Engineer: The binder covers a run of strands and a neighbouring helical face on a bacterial DUF2218 domain-containing protein.

The target is: MKYFHRTHVSPDQAIRKAAAFFAPRLPPVEEGARRRRFAGPIGRLTVTVLAEGGHYTLVTVETDQPGESEIDKLAKRFLAVVHTMEEPTHVLRGSY

The starting design, a 63-residue minibinder, is: QPSPYDVLRVDDGLEIPVSKMRVGKVVTLPNGKRYVLLPYDEDGNPAEDEKNAIFLYVELPPQ

Here is the predicted structure of the unmutated complex.
Amino acid sequence: MKYFHRTHVSPDQAIRKAAAFFAPRLPPVEEGARRRRFAGPIGRLTVTVLAEGGHYTLVTVETDQPGESEIDKLAKRFLAVVHTMEEPTHVLRGSY
Amino acid sequence: QPSPYDVLRVDDGLEIPVSKMRVGKVVTLPNGKRYVLLPYDEDGNPAEDEKNAIFLYVELPPQ
């Protein structure tokens, strides 16, 4: 599946967080400034970050699973972490 | 010109107006791909309380 999150967190901050979040959970198989890929027993996951208009980052997470799975939960947990980086004292609301 | 915030840019150069993305409403694009806005909690589970949810755009798997 594919998940999208728009944030004020910079592309550099988002990609660094992806590396820190996923590497202990899922073996890295591609490293890059704007894309990171991970693969292991639970599946494959790709994080892509794109700067939008100088104020936003579009963070995209794609999995090789067709539905709700352990790797899809990791993808969503990561995006919740990115959201919290922007608003660390607030509950999650209105992210997309 | 719409701002990047006003649309979600997806595959094949297609764009979805954010105003068309309501919670639980599936949007089907000309390429046959389907998109929906869904609430999740911090654990990556469907949120039962939308007040505290993260809302993600999701590309649904092919039917």

How do they meet?

Analyst: The binder's fifth strand pairs with the target's N-terminal strand and reaches the helical face with its side chains, while its first strand lies against the target's sheet. All the structures and binding outcomes here are computed predictions, not laboratory measurements.

Engineer: The first trial makes D11→A and E59→D. How does affinity compare with the starting design's?

Analyst: It is predicted to fall far short. In the binder's first strand, D11 forms a salt bridge with target K2, which alanine cannot make. In the fifth, D59 keeps the backbone hydrogen bond and packing that E59 has with that lysine. Binder Y57 also loses target Y96. The missing charge pair is a plausible cause, but this trial cannot separate the edits. The start remains the working design.

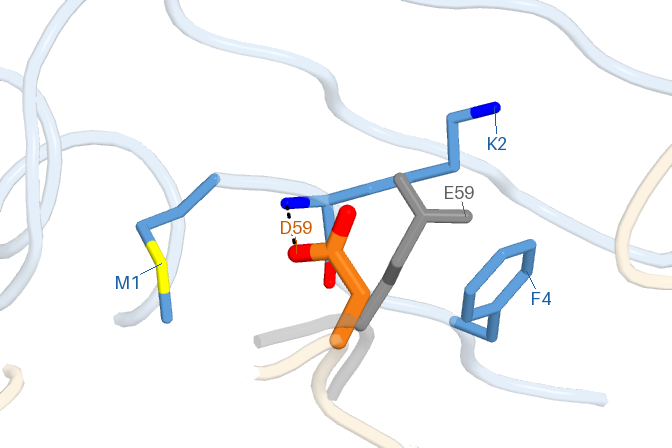
E59→D beside target M1, K2 and F4, with the old side chain gray, the new one orange and target residues blue. Only one of the repeated predictions is pictured each time, with dashes for its possible hydrogen bonds; only those that persist from model to model count as bonds in the text.

Engineer: How is binding affected by R9→D?

Analyst: Negatively, in the prediction, so R9 stays. Either residue at this first-strand position only grazes target L58. However, binder D11 loses its salt bridge, and binder V18 and Y57 lose target Y96. Reversing a charge so near D11 may disturb its pairing with the lysine.

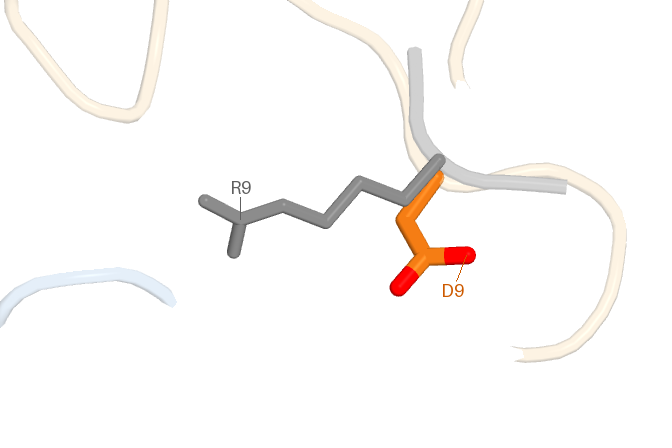
R9→D, with no target residue near enough to be drawn.

Engineer: Do F55→Y and L56→F together loosen the binder's hold?

Analyst: No, the predicted hold is about the same, and neither is kept. Both sit in the fifth strand. Binder F56 lies against target H5, K76 and L79 just as leucine does, suggesting room for a larger hydrophobic group. Binder Y55 trades phenylalanine's contact with target G94 for a brush with H5.

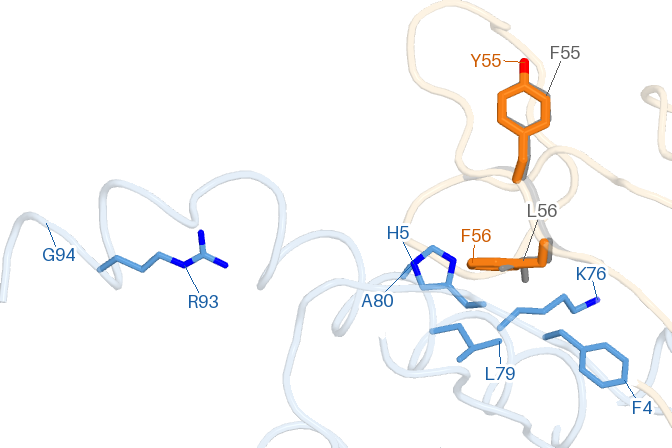
F55→Y and L56→F among target H5, K76, L79 and G94.

Engineer: Characterise the binding outcome of I54→V.

Analyst: Essentially unchanged binding is predicted, and I54 stays. This fifth-strand isoleucine touches target H5, L79, A80 and H83. Valine, one carbon smaller but similarly branched and hydrophobic, keeps A80 and H83, which may be enough.

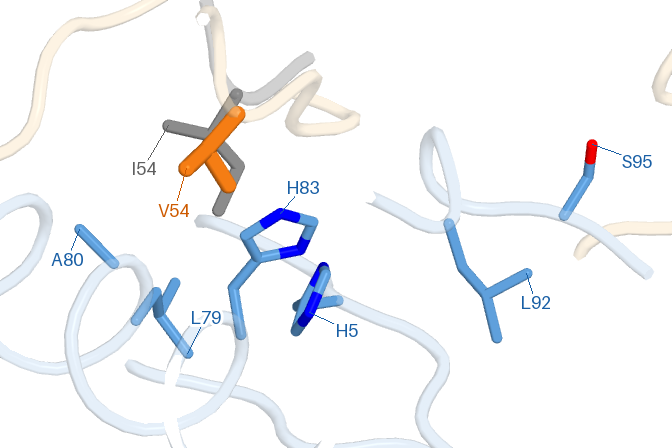
I54→V beside target H5, L79, A80 and H83.

Engineer: Do V18→F and K51→T undermine what the working design does well?

Analyst: Yes, they weaken predicted binding and are dropped. Both are in binder loops. Position 18 switches from target Y96 to R6 as phenylalanine, and threonine gives up lysine's faint contact with target L92 and R93. Either edit could be responsible.

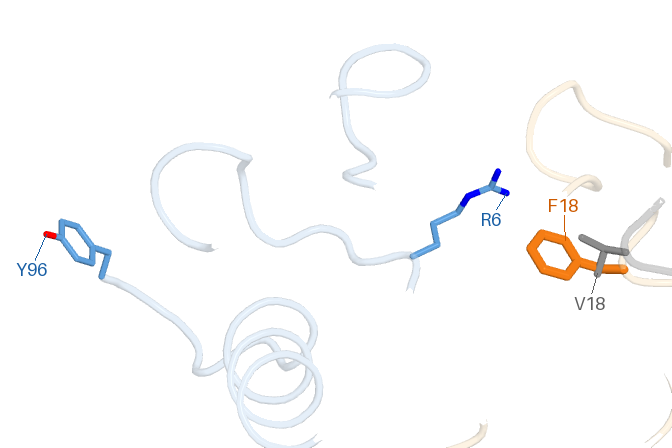
V18→F with target R6 and Y96.

Engineer: How does E59→D fare on its own?

Analyst: It is predicted to fare worse, so E59 stays. Aspartate keeps the backbone pairing with target K2, adds a hydrogen bond to that residue's backbone and touches target M1. But binder Y57 no longer rests against target F4 or Y96, so the shorter side chain may shift how the strand sits. The drop is smaller than in the first trial, suggesting that D11→A adds harm there.

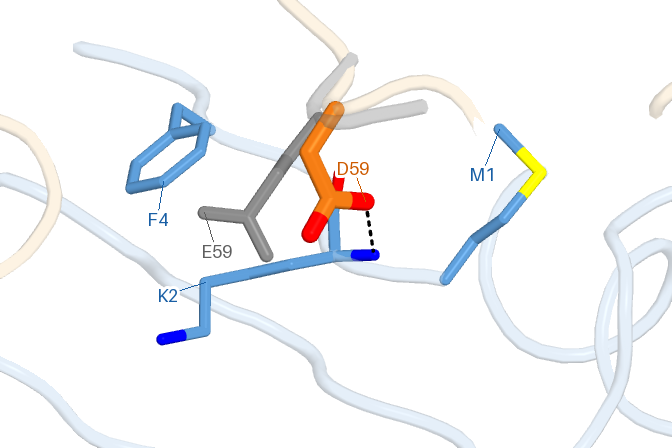
E59→D near target M1, K2 and F4.

Engineer: How does K51→W compare with the working design in affinity?

Analyst: It matches closely in the prediction and is not adopted. The loop lysine only skims target L92 and R93, and tryptophan only skims R93. The large ring apparently finds little to bury itself against.

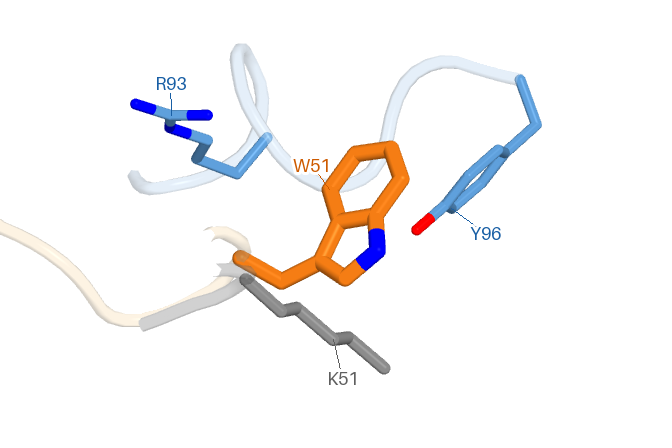
K51→W with target R93 and Y96.

Engineer: How is binding affected by L37→R with K51→R?

Analyst: Positively, by prediction, and both enter the working design. Binder L37, in the fourth strand, rests against target Y96, whereas neither arginine has a lasting target contact. Binder V18 and Y57 also let go of Y96, so that contact seems dispensable. The contacts do not explain the gain, and neither edit can take the credit alone.

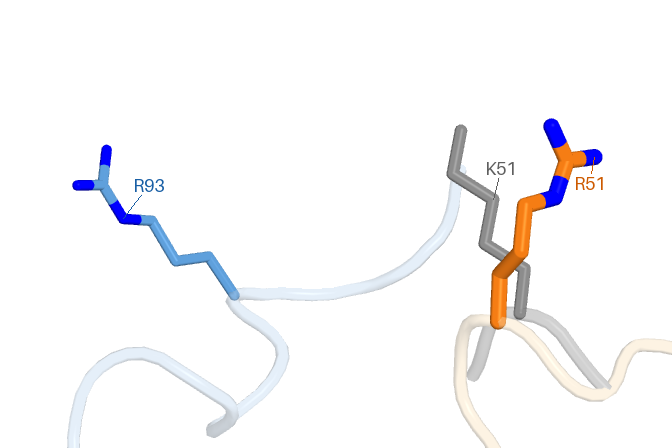
K51→R beside target R93.

Engineer: Do V18→W and N52→Y reduce the hold on the target?

Analyst: Yes, the predicted hold is reduced, and both loop edits are discarded. Tryptophan settles against target R6, which valine hardly reaches. Binder N52 has no stable partner, while tyrosine lies along target V91, L92 and R93 and pairs its backbone with R93. Binder E42 and R51 also engage that stretch. These added contacts leave the decline unexplained: a larger interface need not be a better one.

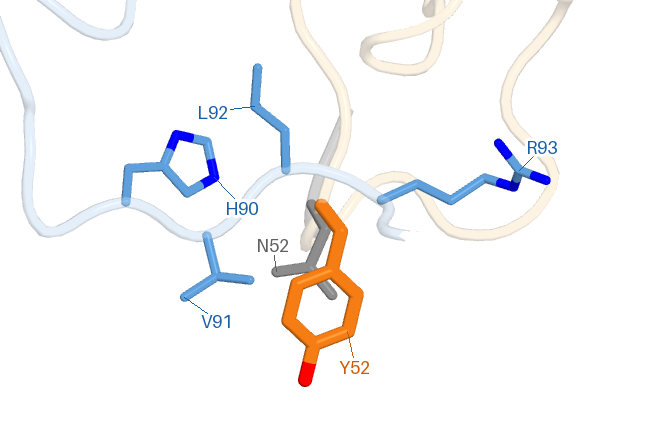
N52→Y alongside target H90, V91, L92 and R93.

Engineer: Characterise the outcome of D11→Q with L60→W.

Analyst: Severely impaired binding is predicted, so neither stays. Neutral glutamine loses the salt bridge to target K2. Tryptophan, in the loop after the fifth strand, loses leucine's light touch on target M1, and binder P61 comes off M1 too. The effects cannot be separated, though both trials that remove D11's charge fare very poorly.

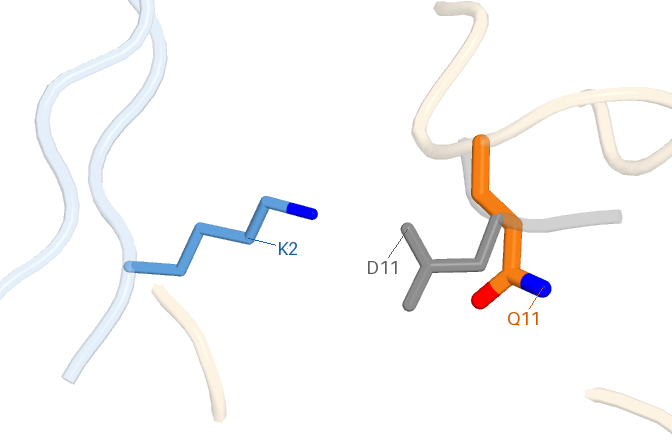
D11→Q beside target K2.

Engineer: With the arginines in place, does I54→V undermine the working design?

Analyst: No, it is predicted to keep pace, and I54 is retained. Here both isoleucine and valine contact target A80 and H83. Either branched hydrophobic residue seems to suit this helical patch.

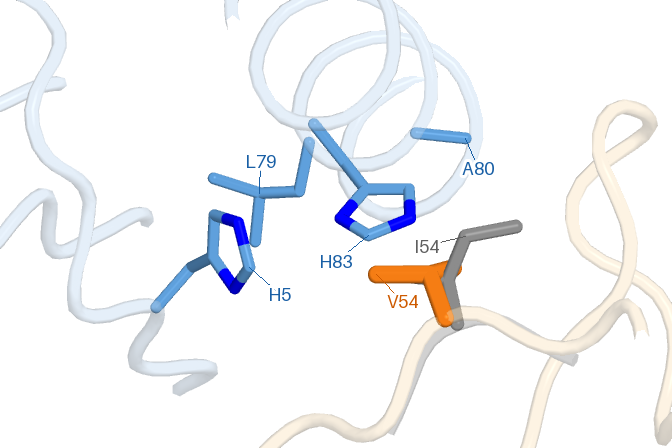
I54→V with target H5, L79, A80 and H83.

Engineer: How does Y35→E with L56→N fare?

Analyst: Far worse in the prediction, and both are dropped. In the working design, fourth-strand Y35 covers target F4, and fifth-strand L56 sits against target H5, K76 and L79. The variant cannot be placed reliably, so its contacts are unknown. Charged or polar replacements probably suit these largely nonpolar contacts badly, though each edit's share is unclear.

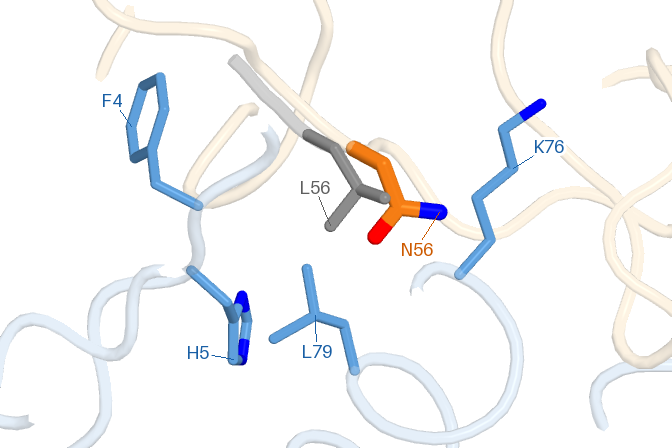
L56→N with target F4, H5, K76 and L79.

Engineer: How does E59→D compare in affinity when made in the present working design?

Analyst: It is predicted to fall far short, so E59 stays. Glutamate pairs with and lies against target K2, while the variant has no trustworthy placement to compare. Aspartate carries the same charge yet loses in both backgrounds, which suggests that glutamate's extra length, or its greater tendency to form strands, matters.

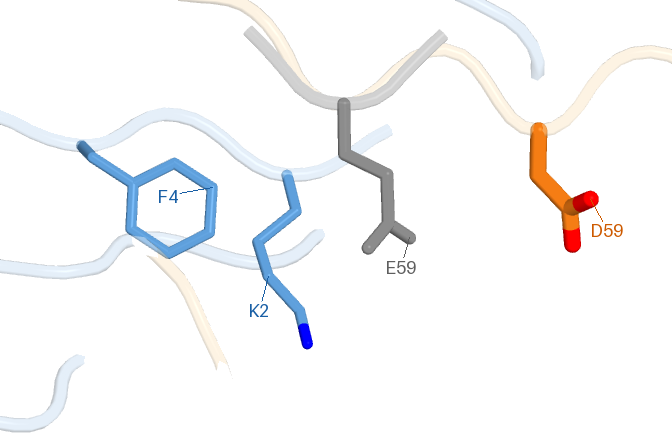
E59→D near target K2 and F4, with the variant laid onto the working design's pose.

Engineer: How is binding affected by V58→W?

Analyst: Very negatively, as modelled, and valine stays. This fifth-strand residue rests on target Y3. Tryptophan keeps Y3 and also reaches target M1 and K76. Its bulk may strain the strand pairing on either side, although the contacts alone do not show that.

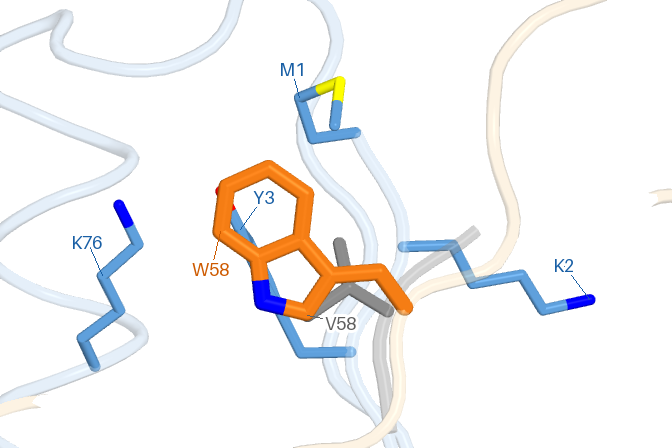
V58→W among target M1, K2, Y3 and K76.

Engineer: Does L8→Y loosen the hold?

Analyst: Yes, the predicted hold is much weaker, so L8 remains. From the first strand, leucine nestles against target F4 and L58. Tyrosine meets target H5 and R6 instead. Binder Y5 also loses contacts with target E52 and G53, and binder K33 comes near target K2, another positive charge. The longer aromatic side chain probably fits leucine's site poorly and displaces its neighbours.

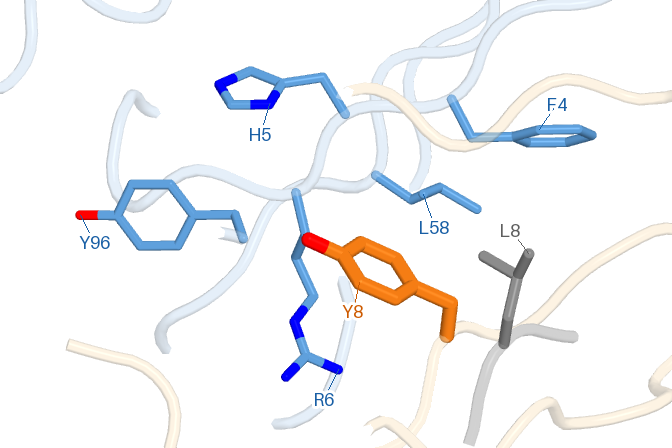
L8→Y among target F4, H5, R6 and L58.

Engineer: Characterise the binding outcome of L60→Q.

Analyst: Impaired binding is predicted, and leucine stays. Both residues only brush target M1 from the loop, and binder V10 gains contact with target F4. Neither observation accounts for the decline.

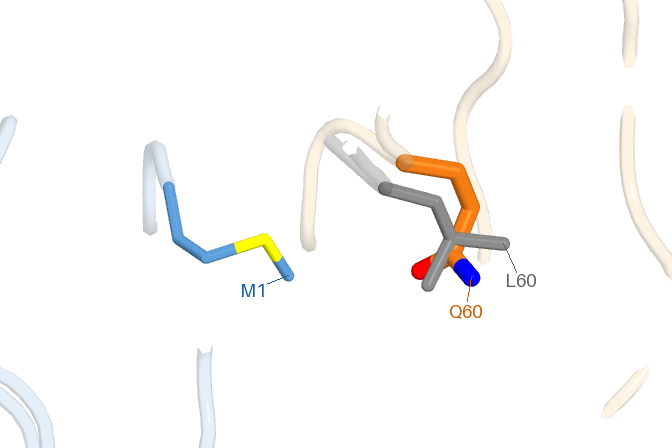
L60→Q beside target M1.

Engineer: Does Y5→P undermine the working design?

Analyst: No, it is predicted to build on it, and the edit is carried forward. The loop tyrosine contacts target R6, E52, G53 and Y56, hydrogen bonding to the backbones of E52 and G53. Proline gives up those bonds but still fits against R6, E52 and Y56, and its backbone gains a hydrogen bond to R6. Binder I54 also regains target L79. Proline's ring restricts the backbone, which may hold the loop in a suitable shape.

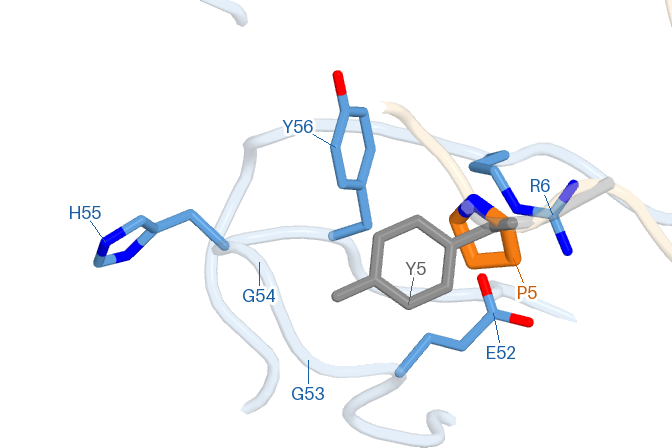
Y5→P with target R6, E52, G53 and Y56.

Engineer: How does P4→R with P5→Y fare?

Analyst: It is predicted to fare worse, so both loop prolines stay. Binder P4 lies on target Y56, whereas arginine meets target E52. Tyrosine at position 5 keeps only target Y56, losing E52 and the hydrogen bond to R6. Binder I54 also slips off target H5 and L79. This fits a preference for proline at position 5, but the effect of P4→R is not isolated.

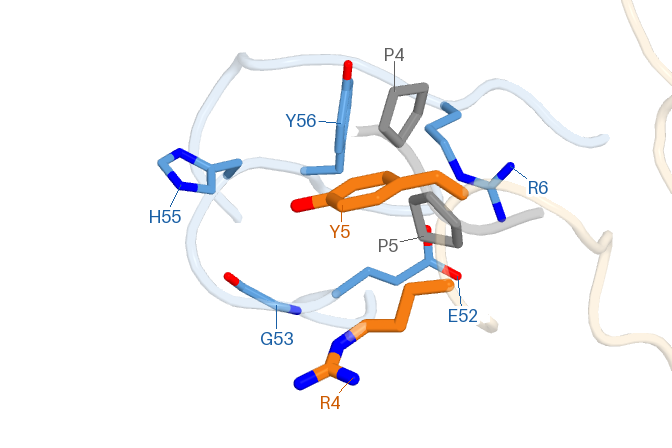
P4→R and P5→Y with target R6, E52 and Y56.

Engineer: Which design is best overall?

Analyst: The one carrying Y5→P, L37→R and K51→R. Its predicted binding is far better than the start's, and its interface is modelled with confidence.

Its sequence is: QPSPPDVLRVDDGLEIPVSKMRVGKVVTLPNGKRYVRLPYDEDGNPAEDERNAIFLYVELPPQ

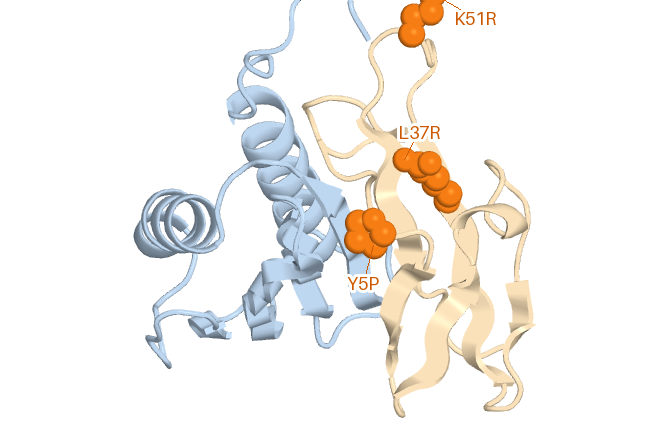
The final complex, with the target pale blue, the binder pale orange and side chains that differ from the start as orange spheres.

Engineer: What does this target want from a binder?

Analyst: The predictions favor a strand that pairs with the target's N-terminal strand, through the backbones of binder Y57 and E59 to target F4 and K2. They prefer glutamate to aspartate at binder position 59, compact valine to tryptophan at 58, and apparently a negative charge at 11 facing target K2.

Around that pairing, they favor hydrophobic cover: binder L8 and Y35 on target F4, and binder positions 54 and 56 against the helical face. Isoleucine or valine serves at 54, and leucine or, in a paired edit, phenylalanine at 56. Proline at binder position 5 suits the patch around target R6 and Y56. The arginines at binder 37 and 51 are favored as a pair, and leucine at 60, for reasons the contacts do not reveal.

The predictions argue against bulky aromatics at binder positions 8 and 58, aspartate at 9, and making 35 and 56 polar together. They also give no reason to pursue extra contact with the target's C-terminal stretch.